Q: The target is the urease accessory protein UreD from Cyanobacteriota: MQRLNPWHGTCRLQFSADADTTHHQGGCTAPFKLMRAERGNDGRCELPLLHSAGGLVGGDQLSVDLELGRNSRALITSVAAQKVYGSIGRSRLHPKGTWANQSVSCRLGSNSDLEWLPQELVVYADALVEQSLDVQLADDASFLSAEIVRLGRTAAGEDLGQGCWRSAVSLRRIGENGTRWEQVDRLELSGDALHHRHGLNGDAVFGTLIWAAPAPLTNPTLKSLLTNARNDRAGLEGQMQCSRLEQGLIARYVGPSSRDARFWFSRIWARTRAQRQLSEPRIPRVWPLQEQPLRQQVFIENIASSNAATH

The starting minibinder is: GKLKKYRIVVYYLKDGKLKSRVFKVKIDDEALDENIDEAFDKPAKKVIKYLKKKDPDAGILDVFLAPASSR

Predicted structure:
């Protein structure tokens, strides 16, 4: 059903460091709500966002604006998977459907560190949605994001139908020597792309992890990081590839399992934290309690290595 | 503006496997700042056309711009 008056929700947050602890200010309008912030490892502000309307419909416009001050550290998550309902053919007023829009804009100050880890997006049949992510970073700022989209309610045999998902990502550093673009990405996937032999070939989950590191990585360090990320694919289903950025890495998932995409990205997330000399991430409270992507892999590998070492 | 070195990275599917390929390009930074979609679109289309001509079975999935590696 098409809303007569679509949501125009905003969430504007500012983060500031006081000694080694980050605090947030600002707020949200409906349908956004801020959940209780928690203090994470290394004084990180961990803040879950909730979309209280149960999903997006055509015409909805949601924006998240994040500003991280010097030395601040934040982890932003979402409470549940976000849904986008079909809009094509759902309303006499707009029979061809209307686009839902979700934008995230981030400005990261000197020595700041943002991790943007929403739950997955599920795009229903005949839905029209565009997501954008625009990040401006100081030269020594760190940005990590992992986003996962499922194209259709695949457990019910659903694909996108006539629907479409668009994604626009822009990352740039702003420093003494002007602007340096880290990544510009434009992507559009429709129902035809799901079943095309040379497209997604029926796999409905697409995921991307991006890490813009706070300092250049040496070639040996980056090679080791990429090798370890590739080994982290063990036991997971799907096609998983990662490659270097000038100052970071990118990882892509194409497959049937949003769980396995999340497991792989969580393993990479932990490795990027180690490279930043930060504590291993705690699994966000909003994730299912039975999912432990880091502990299961570590136990299996440690047991195998310990057995080999005792012989 | 000044032309700077970038790379365009193409992710594609071929024979059921996810692959990538890198192309070096020069783009005006000022043009990117002014209209990112327009400044990116032209070199991206050239890369897509070249790849489809050389490998017509490649199922192009994603095209993105990143700075040129110094390594």
């Amino acid at each position: 059903m098409q809303r007569l008056n679509p949501w125009h929700g905003t969430c504007r947050l500012q983060f500031s460091a006081d000694a080694d602890t980050t605090h947030h200010q600002g707020g949200c309008t409906a349908p956004f709500k801020l959940m209780r912030a928690e203090r994470g490892n290394d004084g990180r502000c961990e803040l879950p966002l909730l979309h209280s309307a149960g999903g997006l419909v055509g015409g909805d416009q949601l924006s998240v604006d994040l500003e991280l001050g010097r030395n601040s550290r934040a982890l932003i998550t979402s409470v549940a998977a976000q849904k986008v309902y079909g809009s094509i053919g759902r309303s006499r007023l707009h029979p061809k459907g209307t686009w839902a829009n979700q934008s995230v804009s981030c400005r990261l100050g000197s020595n700041s560190d943002l991790e943007w880890l929403p739950q997955e997006l599920v795009v229903y049949a005949d839905a029209l949605v565009e997501q954008s992510l625009d990040v401006q970073l100081a030269d020594d700022a760190s940005f990590l994001s992992a986003e996962i989209v499922r194209l259709g309610r695949t457990a019910a045999g659903e694909d996108l139908g006539q629907g479409c998902w668009r994604s626009a990502v822009s990352l740039r550093r702003i420093g003494e020597n002007g602007t340096r673009w880290e990544q510009v990405d434009r992507l559009e996937l429709s129902g035809d792309a799901l079943h095309h032999r040379h497209g997604l070939n029926g796999d409905a989950v697409f995921g991307t992890l991006i890490w813009a590191a706070p300092a250049p990585l040496t070639n040996p360090t980056l090679k080791s990081l990429l090798t370890n990320a590739r080994n982290d694919r063990a036991g997971l289903e799907g096609q998983m590839q990662c490659s270097r950025l000038e100052q970071g890495l990118i990882a892509r998932y194409v497959g049937p399992s949003s769980r396995d995409a999340r497991f792989w990205f969580s393993r990479i997330w932990a490795r990027t934290r180690a490279q930043r000399q930060l504590s291993e991430p705690r699994i966000p409270r909003v994730w299912p309690l039975q999912e432990q992507p880091l502990r299961q892999q570590v136990f299996i590998e440690n047991i195998a290595s310990s057995n080999a070492a005792t012989h | 503006g000044k032309l700077k070195k970038y790379r365009i990275v193409v992710y594609y599917l071929k024979d059921g496997k996810l692959k990538s390929r890198v192309f070096k390009v020069k783009i005006d930074d000022e043009a990117l700042d002014e209209n990112i979609d327009e400044a990116f679109d032209k070199p991206a289309k050239k890369v897509i056309k070249y790849l489809k001509k050389k490998d017509p079975d490649a199922g192009i999935l994603d095209v993105f711009l990143a700075p040129a590696s110094s390594r």

A: All structures here, and all verdicts on whether binding rises, falls or holds, are computed rather than measured.

Q: Binder G59, in strand 3, makes a backbone hydrogen bond with target H198. Is G59→Y predicted to bind worse than the starting design?

A: No, about the same, so the start remains the parent. The tyrosine lies against target A193, H196 and G199, but the H198 bond is lost, perhaps an even trade.

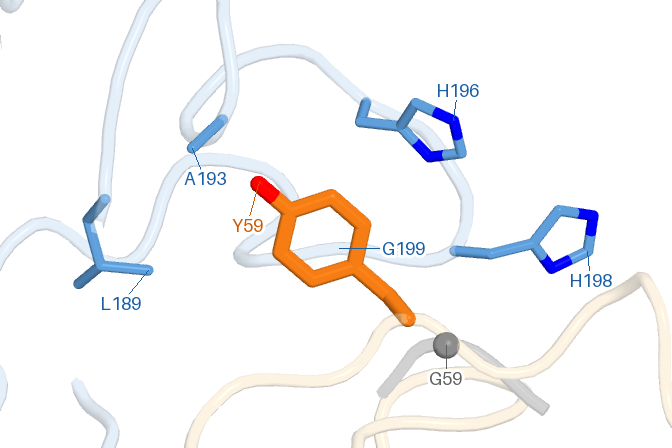
G59→Y near target A193, H196, H198 and G199, with the old side chain gray, the new one orange and target residues blue. The close-ups each come from a single predicted structure, whose polar contacts are dashed; some don't hold up in repeat predictions, and the text doesn't count them.

Q: Binder loop residue A68 only grazes target E246. Does A68→K gain or lose predicted affinity?

A: Neither, and the parent stays. Lysine also only grazes E246, apparently forming no useful charge pair.

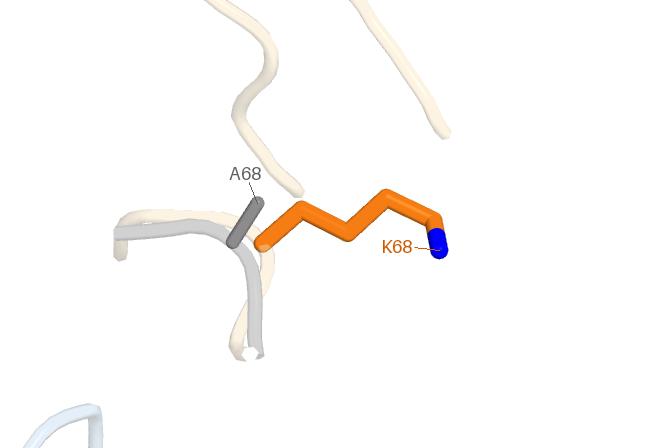
A68→K, with no target residue close enough to draw.

Q: Binder A58, also in a loop, just brushes target H198. Would A58→P help or hurt in the model?

A: Neither, really, so it is not kept. Proline stays at the fringe of H198. Binder D57 gains a salt bridge to target R197 while binder G59 loses its backbone bond, changes that may cancel.

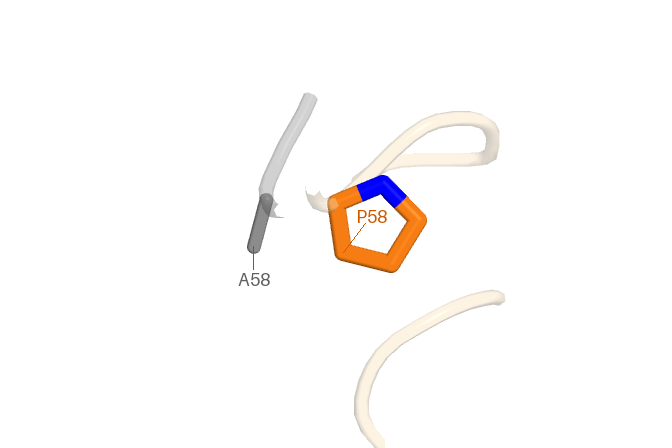
A58→P, with no target residue within drawing range.

Q: In binder strand 1, K4 has no lasting target contact, while Y11 rests on target Q241 and R252 and hydrogen-bonds to S243. True or false: K4→E with Y11→D boosts predicted affinity.

A: False; it goes down, and the parent stays. The variant cannot be placed reliably, so its contacts are unknown. Replacing a well-seated ring with a short acid is a plausible cause, but K4→E could contribute.

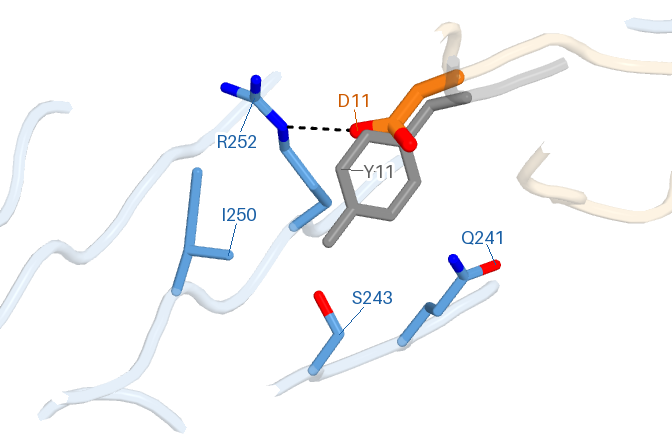
Y11→D with target Q241, S243, I250 and R252.

Q: Binder I36, in helix 2, sits against target W181 and V184. Is binding expected to be worse after I36→V?

A: No, it is predicted to improve, and this variant becomes the parent. Valine touches the same hydrophobic residues. Its smaller size may fit more comfortably, though the contacts do not explain the gain.

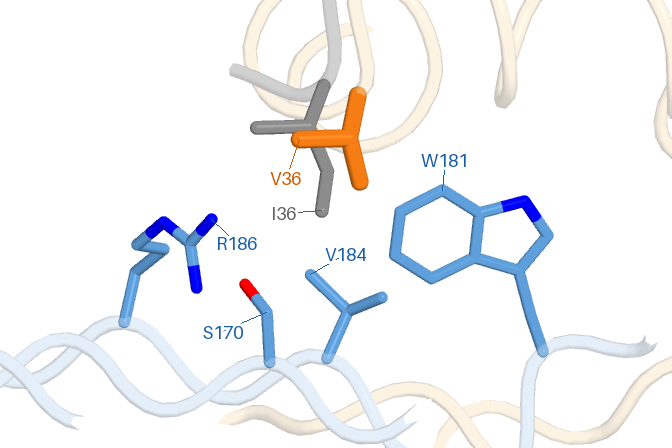
I36→V with target S170, W181, V184 and R186.

Q: Binder D29, in helix 1, makes no consistent target contact. Does D29→T gain or lose affinity?

A: Neither; predicted affinity is conserved, and D29 stays. Threonine skims target T179 and W181, and binder D33 settles against T179, apparently adding little.

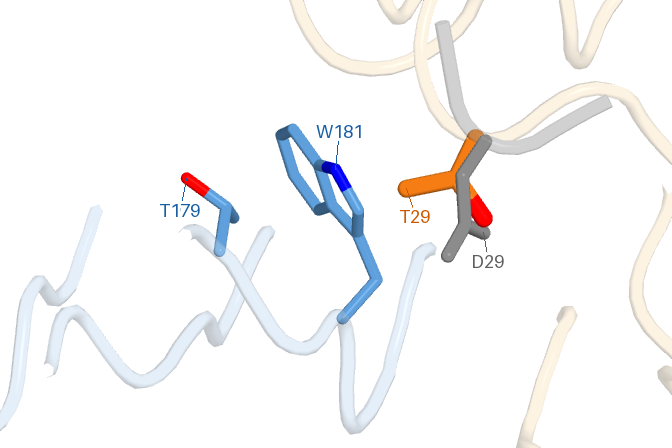
D29→T with target T179 and W181.

Q: In binder strand 3, D62 touches target L187 and forms a salt bridge with R252, close to the target's like-charged D185. Binder L65 meets target V184 through both side chain and backbone. Would D62→E with L65→Q help or hurt?

A: Hurt, by prediction, so both are dropped. Their contacts persist, but binder D33 loses its hydrogen bond to target W181, and binder F40 leaves target R186. Glutamate retains the likely repulsion, and polar glutamine may suit V184 poorly; either mutation could be responsible.

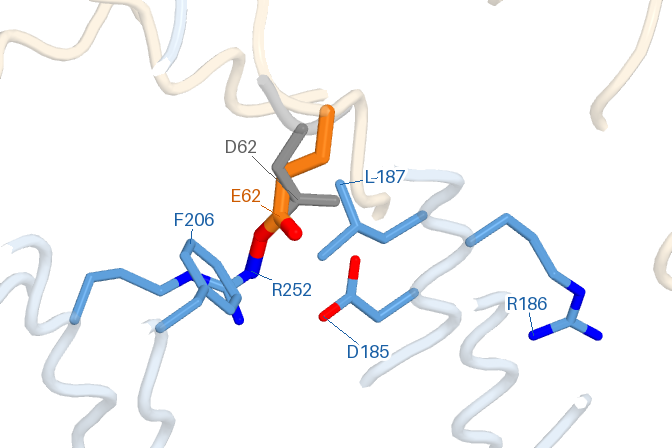
D62→E with target D185, L187 and R252.

Q: In this parent, strand 3 residue L61 makes only glancing contact with target L187, L189 and V254. True or false: L61→V boosts affinity.

A: True, predicted affinity goes up, making this the new parent. Valine nestles against target F206. Its beta-branched shape favors strands and may present a hydrophobic surface to that ring more effectively.

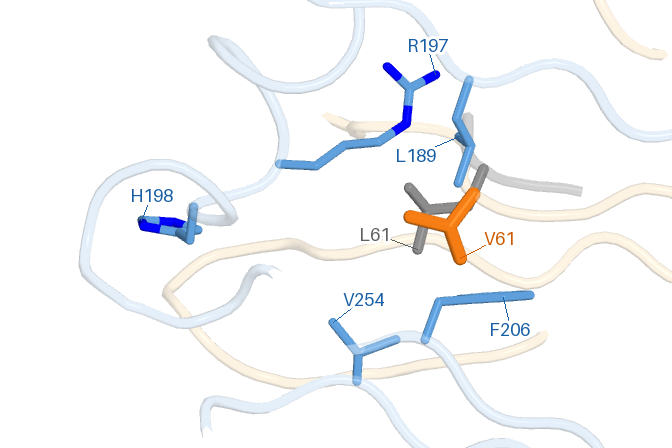
L61→V with target L189, F206 and V254.

Q: Binder L18, in strand 2, lies against target Q239, Q241, R252 and V254, its backbone bonding to Q239. Binder G59 now just brushes target R197. Is binding worse after L18→F with G59→Y?

A: Yes, it is predicted to be far worse, and the parent stays. F18 keeps its neighbors and adds a backbone bond to Q241, while Y59 hydrogen-bonds to target S190 and D192. Elsewhere, some contacts with target W181, E182 and Q183 disappear. The added rings may together shift the binder unfavorably.

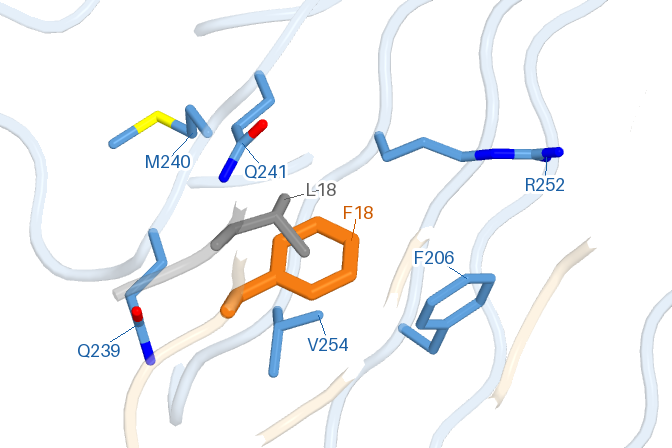
L18→F with target Q239, Q241, R252 and V254.

Q: Starting from those same leucine contacts, does L18→Y alone gain or lose affinity?

A: It loses predicted affinity, so L18 stays. Tyrosine keeps the contacts and also adds the backbone bond to target Q241, so the loss has no obvious explanation. An aromatic ring may be too bulky here, which would fit the phenylalanine variant too.

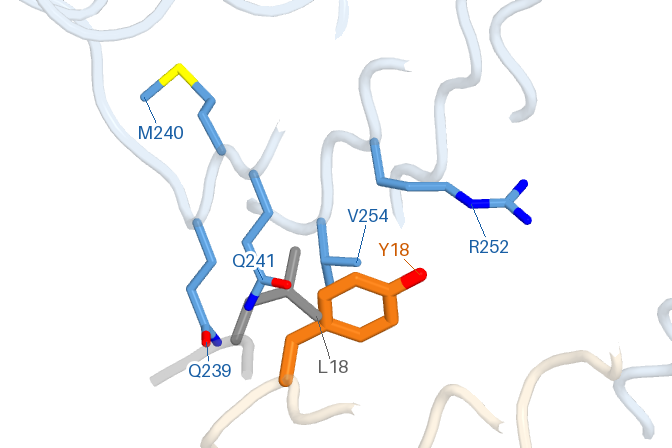
L18→Y with target Q239, Q241, R252 and V254.

Q: Binder V61 rests on target F206. Would V61→I help or hurt?

A: Neither, really, in the model, and valine stays. Isoleucine holds F206 and also reaches target L200. Both side chains are hydrophobic and beta-branched, which may matter more than reach.

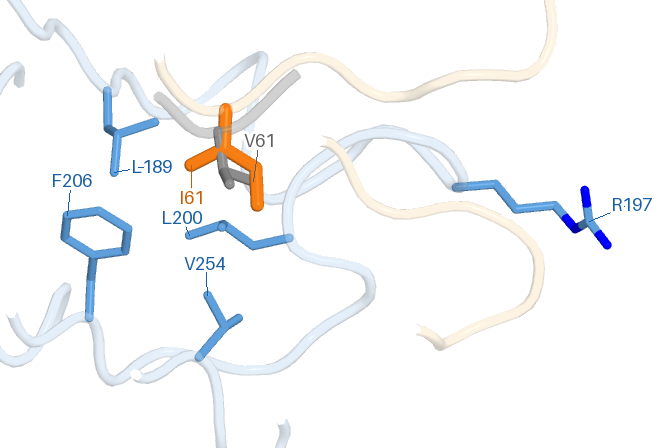
V61→I with target L189, L200 and F206.

Q: Along strand 3 from V61 and its target partner F206, binder F64 covers target Q183, D185 and I250. True or false: V61→T with F64→Y boosts affinity.

A: False; predicted affinity falls sharply, and neither is kept. Both hold their packing, and Y64 adds a hydrogen bond to target S243. Burying hydroxyl groups may cost more in lost hydration than that bond repays, though their shares cannot be separated.

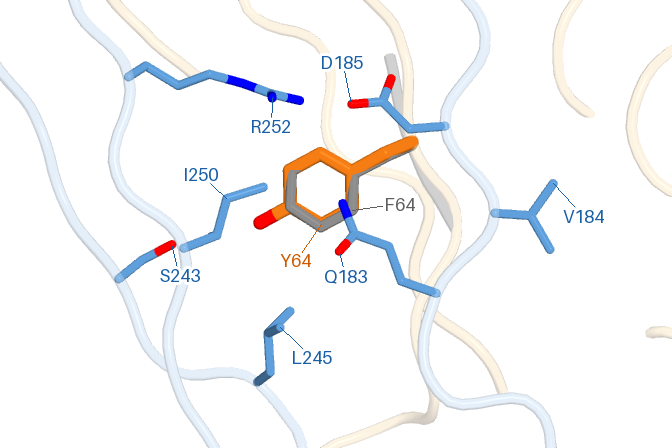
F64→Y with target Q183, D185, S243 and I250.

Q: Binder V63, in strand 3, lightly touches target D185 and R186, while binder L65 pairs with target V184. Is binding worse after V63→Y with L65→K?

A: Yes, far worse in the prediction, so the parent stands. Y63 only grazes R186, and K65 keeps the V184 contacts. Binder F40 and D62 lose their packing against target R186 and R252, respectively. A bulky ring, a charge beside hydrophobic V184, or both may be responsible.

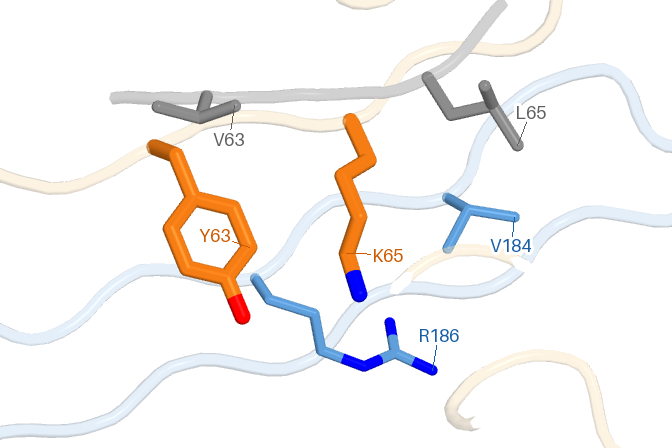
L65→K and V63→Y with target V184 and R186.

Q: Binder G59 scarcely reaches target R197, and binder V63 only skims target D185 and R186. Does G59→K with V63→Y gain or lose affinity?

A: It loses a great deal of predicted affinity and is dropped. K59 leans on target H198, while Y63 finds no firm contact. Sharing V63→Y with the previous variant makes that mutation suspect, but neither variant isolates it.

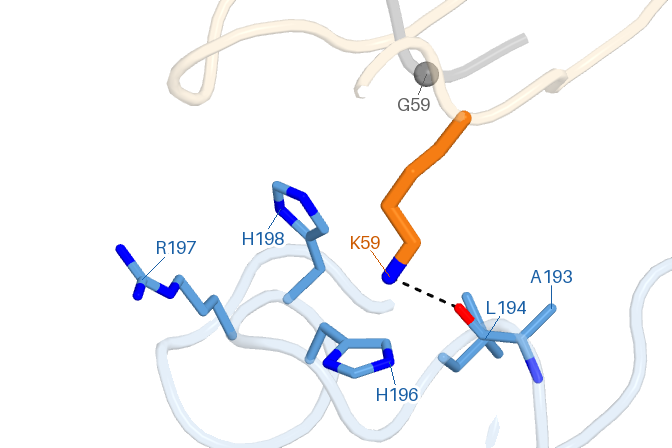
G59→K with target H196, R197 and H198.

Q: Binder D62 forms a salt bridge with target R252 beside target D185, and binder G59 still grazes target R197. Would G59→Y with D62→S help or hurt?

A: Help greatly, by prediction, and this becomes the parent. S62 hydrogen-bonds to both D185 and R252 and touches target L187. Y59 bonds to target S190 and rests on A193, while binder V61 gains a backbone bond with target E188. Removing repulsion from D185 may let the strands pair more closely. G59→Y alone is neutral on an earlier parent, but serine is never tested alone, so the gain belongs to the pair.

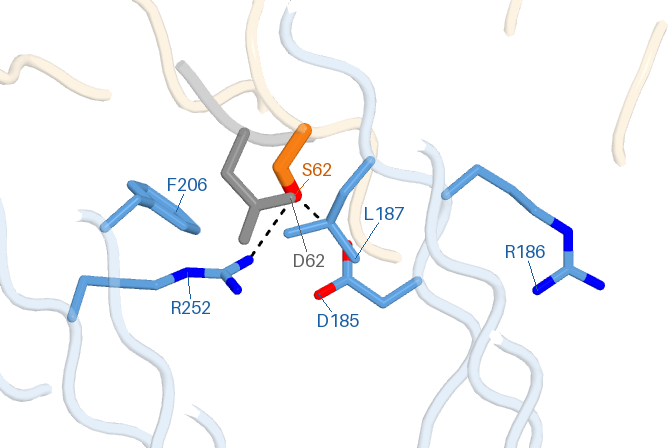
D62→S with target D185, L187 and R252.

Q: Binder L13, in strand 1, contacts target G199, L200 and V254. True or false: L13→F boosts affinity.

A: False; predicted affinity stays level, and L13 remains. Phenylalanine keeps those contacts and reaches target F206, but binder Y59 loses a hydrogen bond to target S190, possibly offsetting the extra packing.

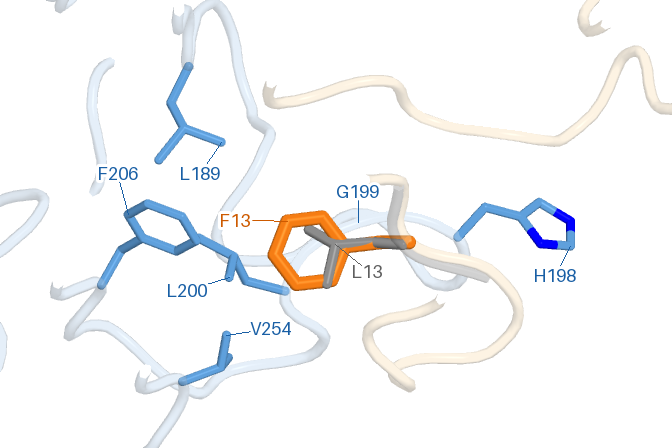
L13→F with target G199, L200, F206 and V254.

Q: Binder loop residue D15 hydrogen-bonds to target H198. Binder V61 sits against target L189 and F206, its backbone paired with E188. Is binding worse after D15→K with V61→S?

A: Yes, it is predicted to be worse, so neither is kept. K15 lies against H198 and bonds to it through the backbone. S61 retains E188 and F206 but loses L189. Small, polar serine may cover this hydrophobic patch poorly, although lysine could contribute.

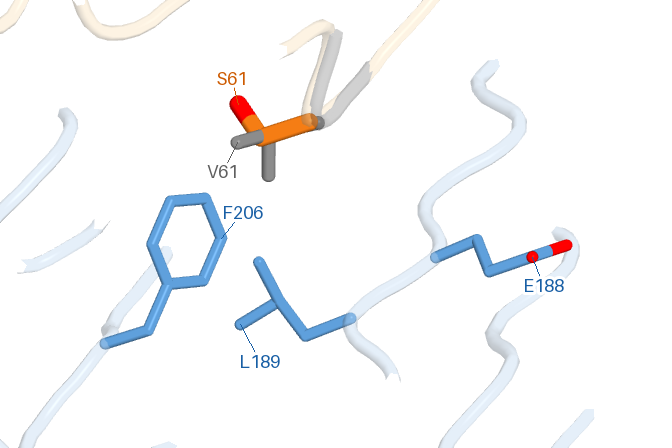
V61→S with target E188, L189 and F206.

Q: Which design comes out best overall?

A: The one carrying I36→V, G59→Y, L61→V and D62→S. It is predicted to bind far better than the start, with a confidently modelled interface.

Its sequence is: GKLKKYRIVVYYLKDGKLKSRVFKVKIDDEALDENVDEAFDKPAKKVIKYLKKKDPDAYIVSVFLAPASSR

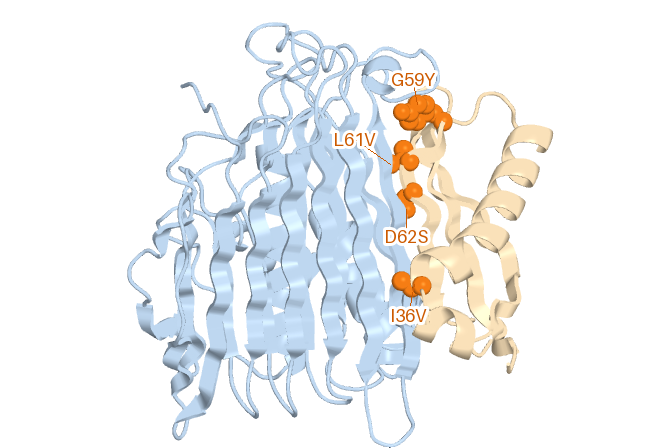
The final complex, with the target pale blue, the binder pale orange and side chains that differ from the start as orange spheres.

Q: What does this target want from a binder?

A: The predictions favor binder strand 3 pairing backbone to backbone with target V184, R186 and E188. Along that strand, they favor valine or isoleucine at 61 against target F206, and tyrosine at 59 near target S190 together with a small, neutral serine at 62 between target D185 and R252. The binder's hydrophobic F64 and L65 are best retained.

Around it, they favor valine at binder position 36 against target W181 and V184, and leucine at 18 against target Q241 and V254. Position 13 accepts leucine or phenylalanine. The best design also keeps binder Y11 against target R252, and binder D37 and F40 engaging target R186.

The predictions argue against an aromatic ring at binder position 18. Less certainly, since the evidence comes from paired mutations, they discourage acids at 11 and 62, polar side chains at 61 and 65, and tyrosine at 63 or 64.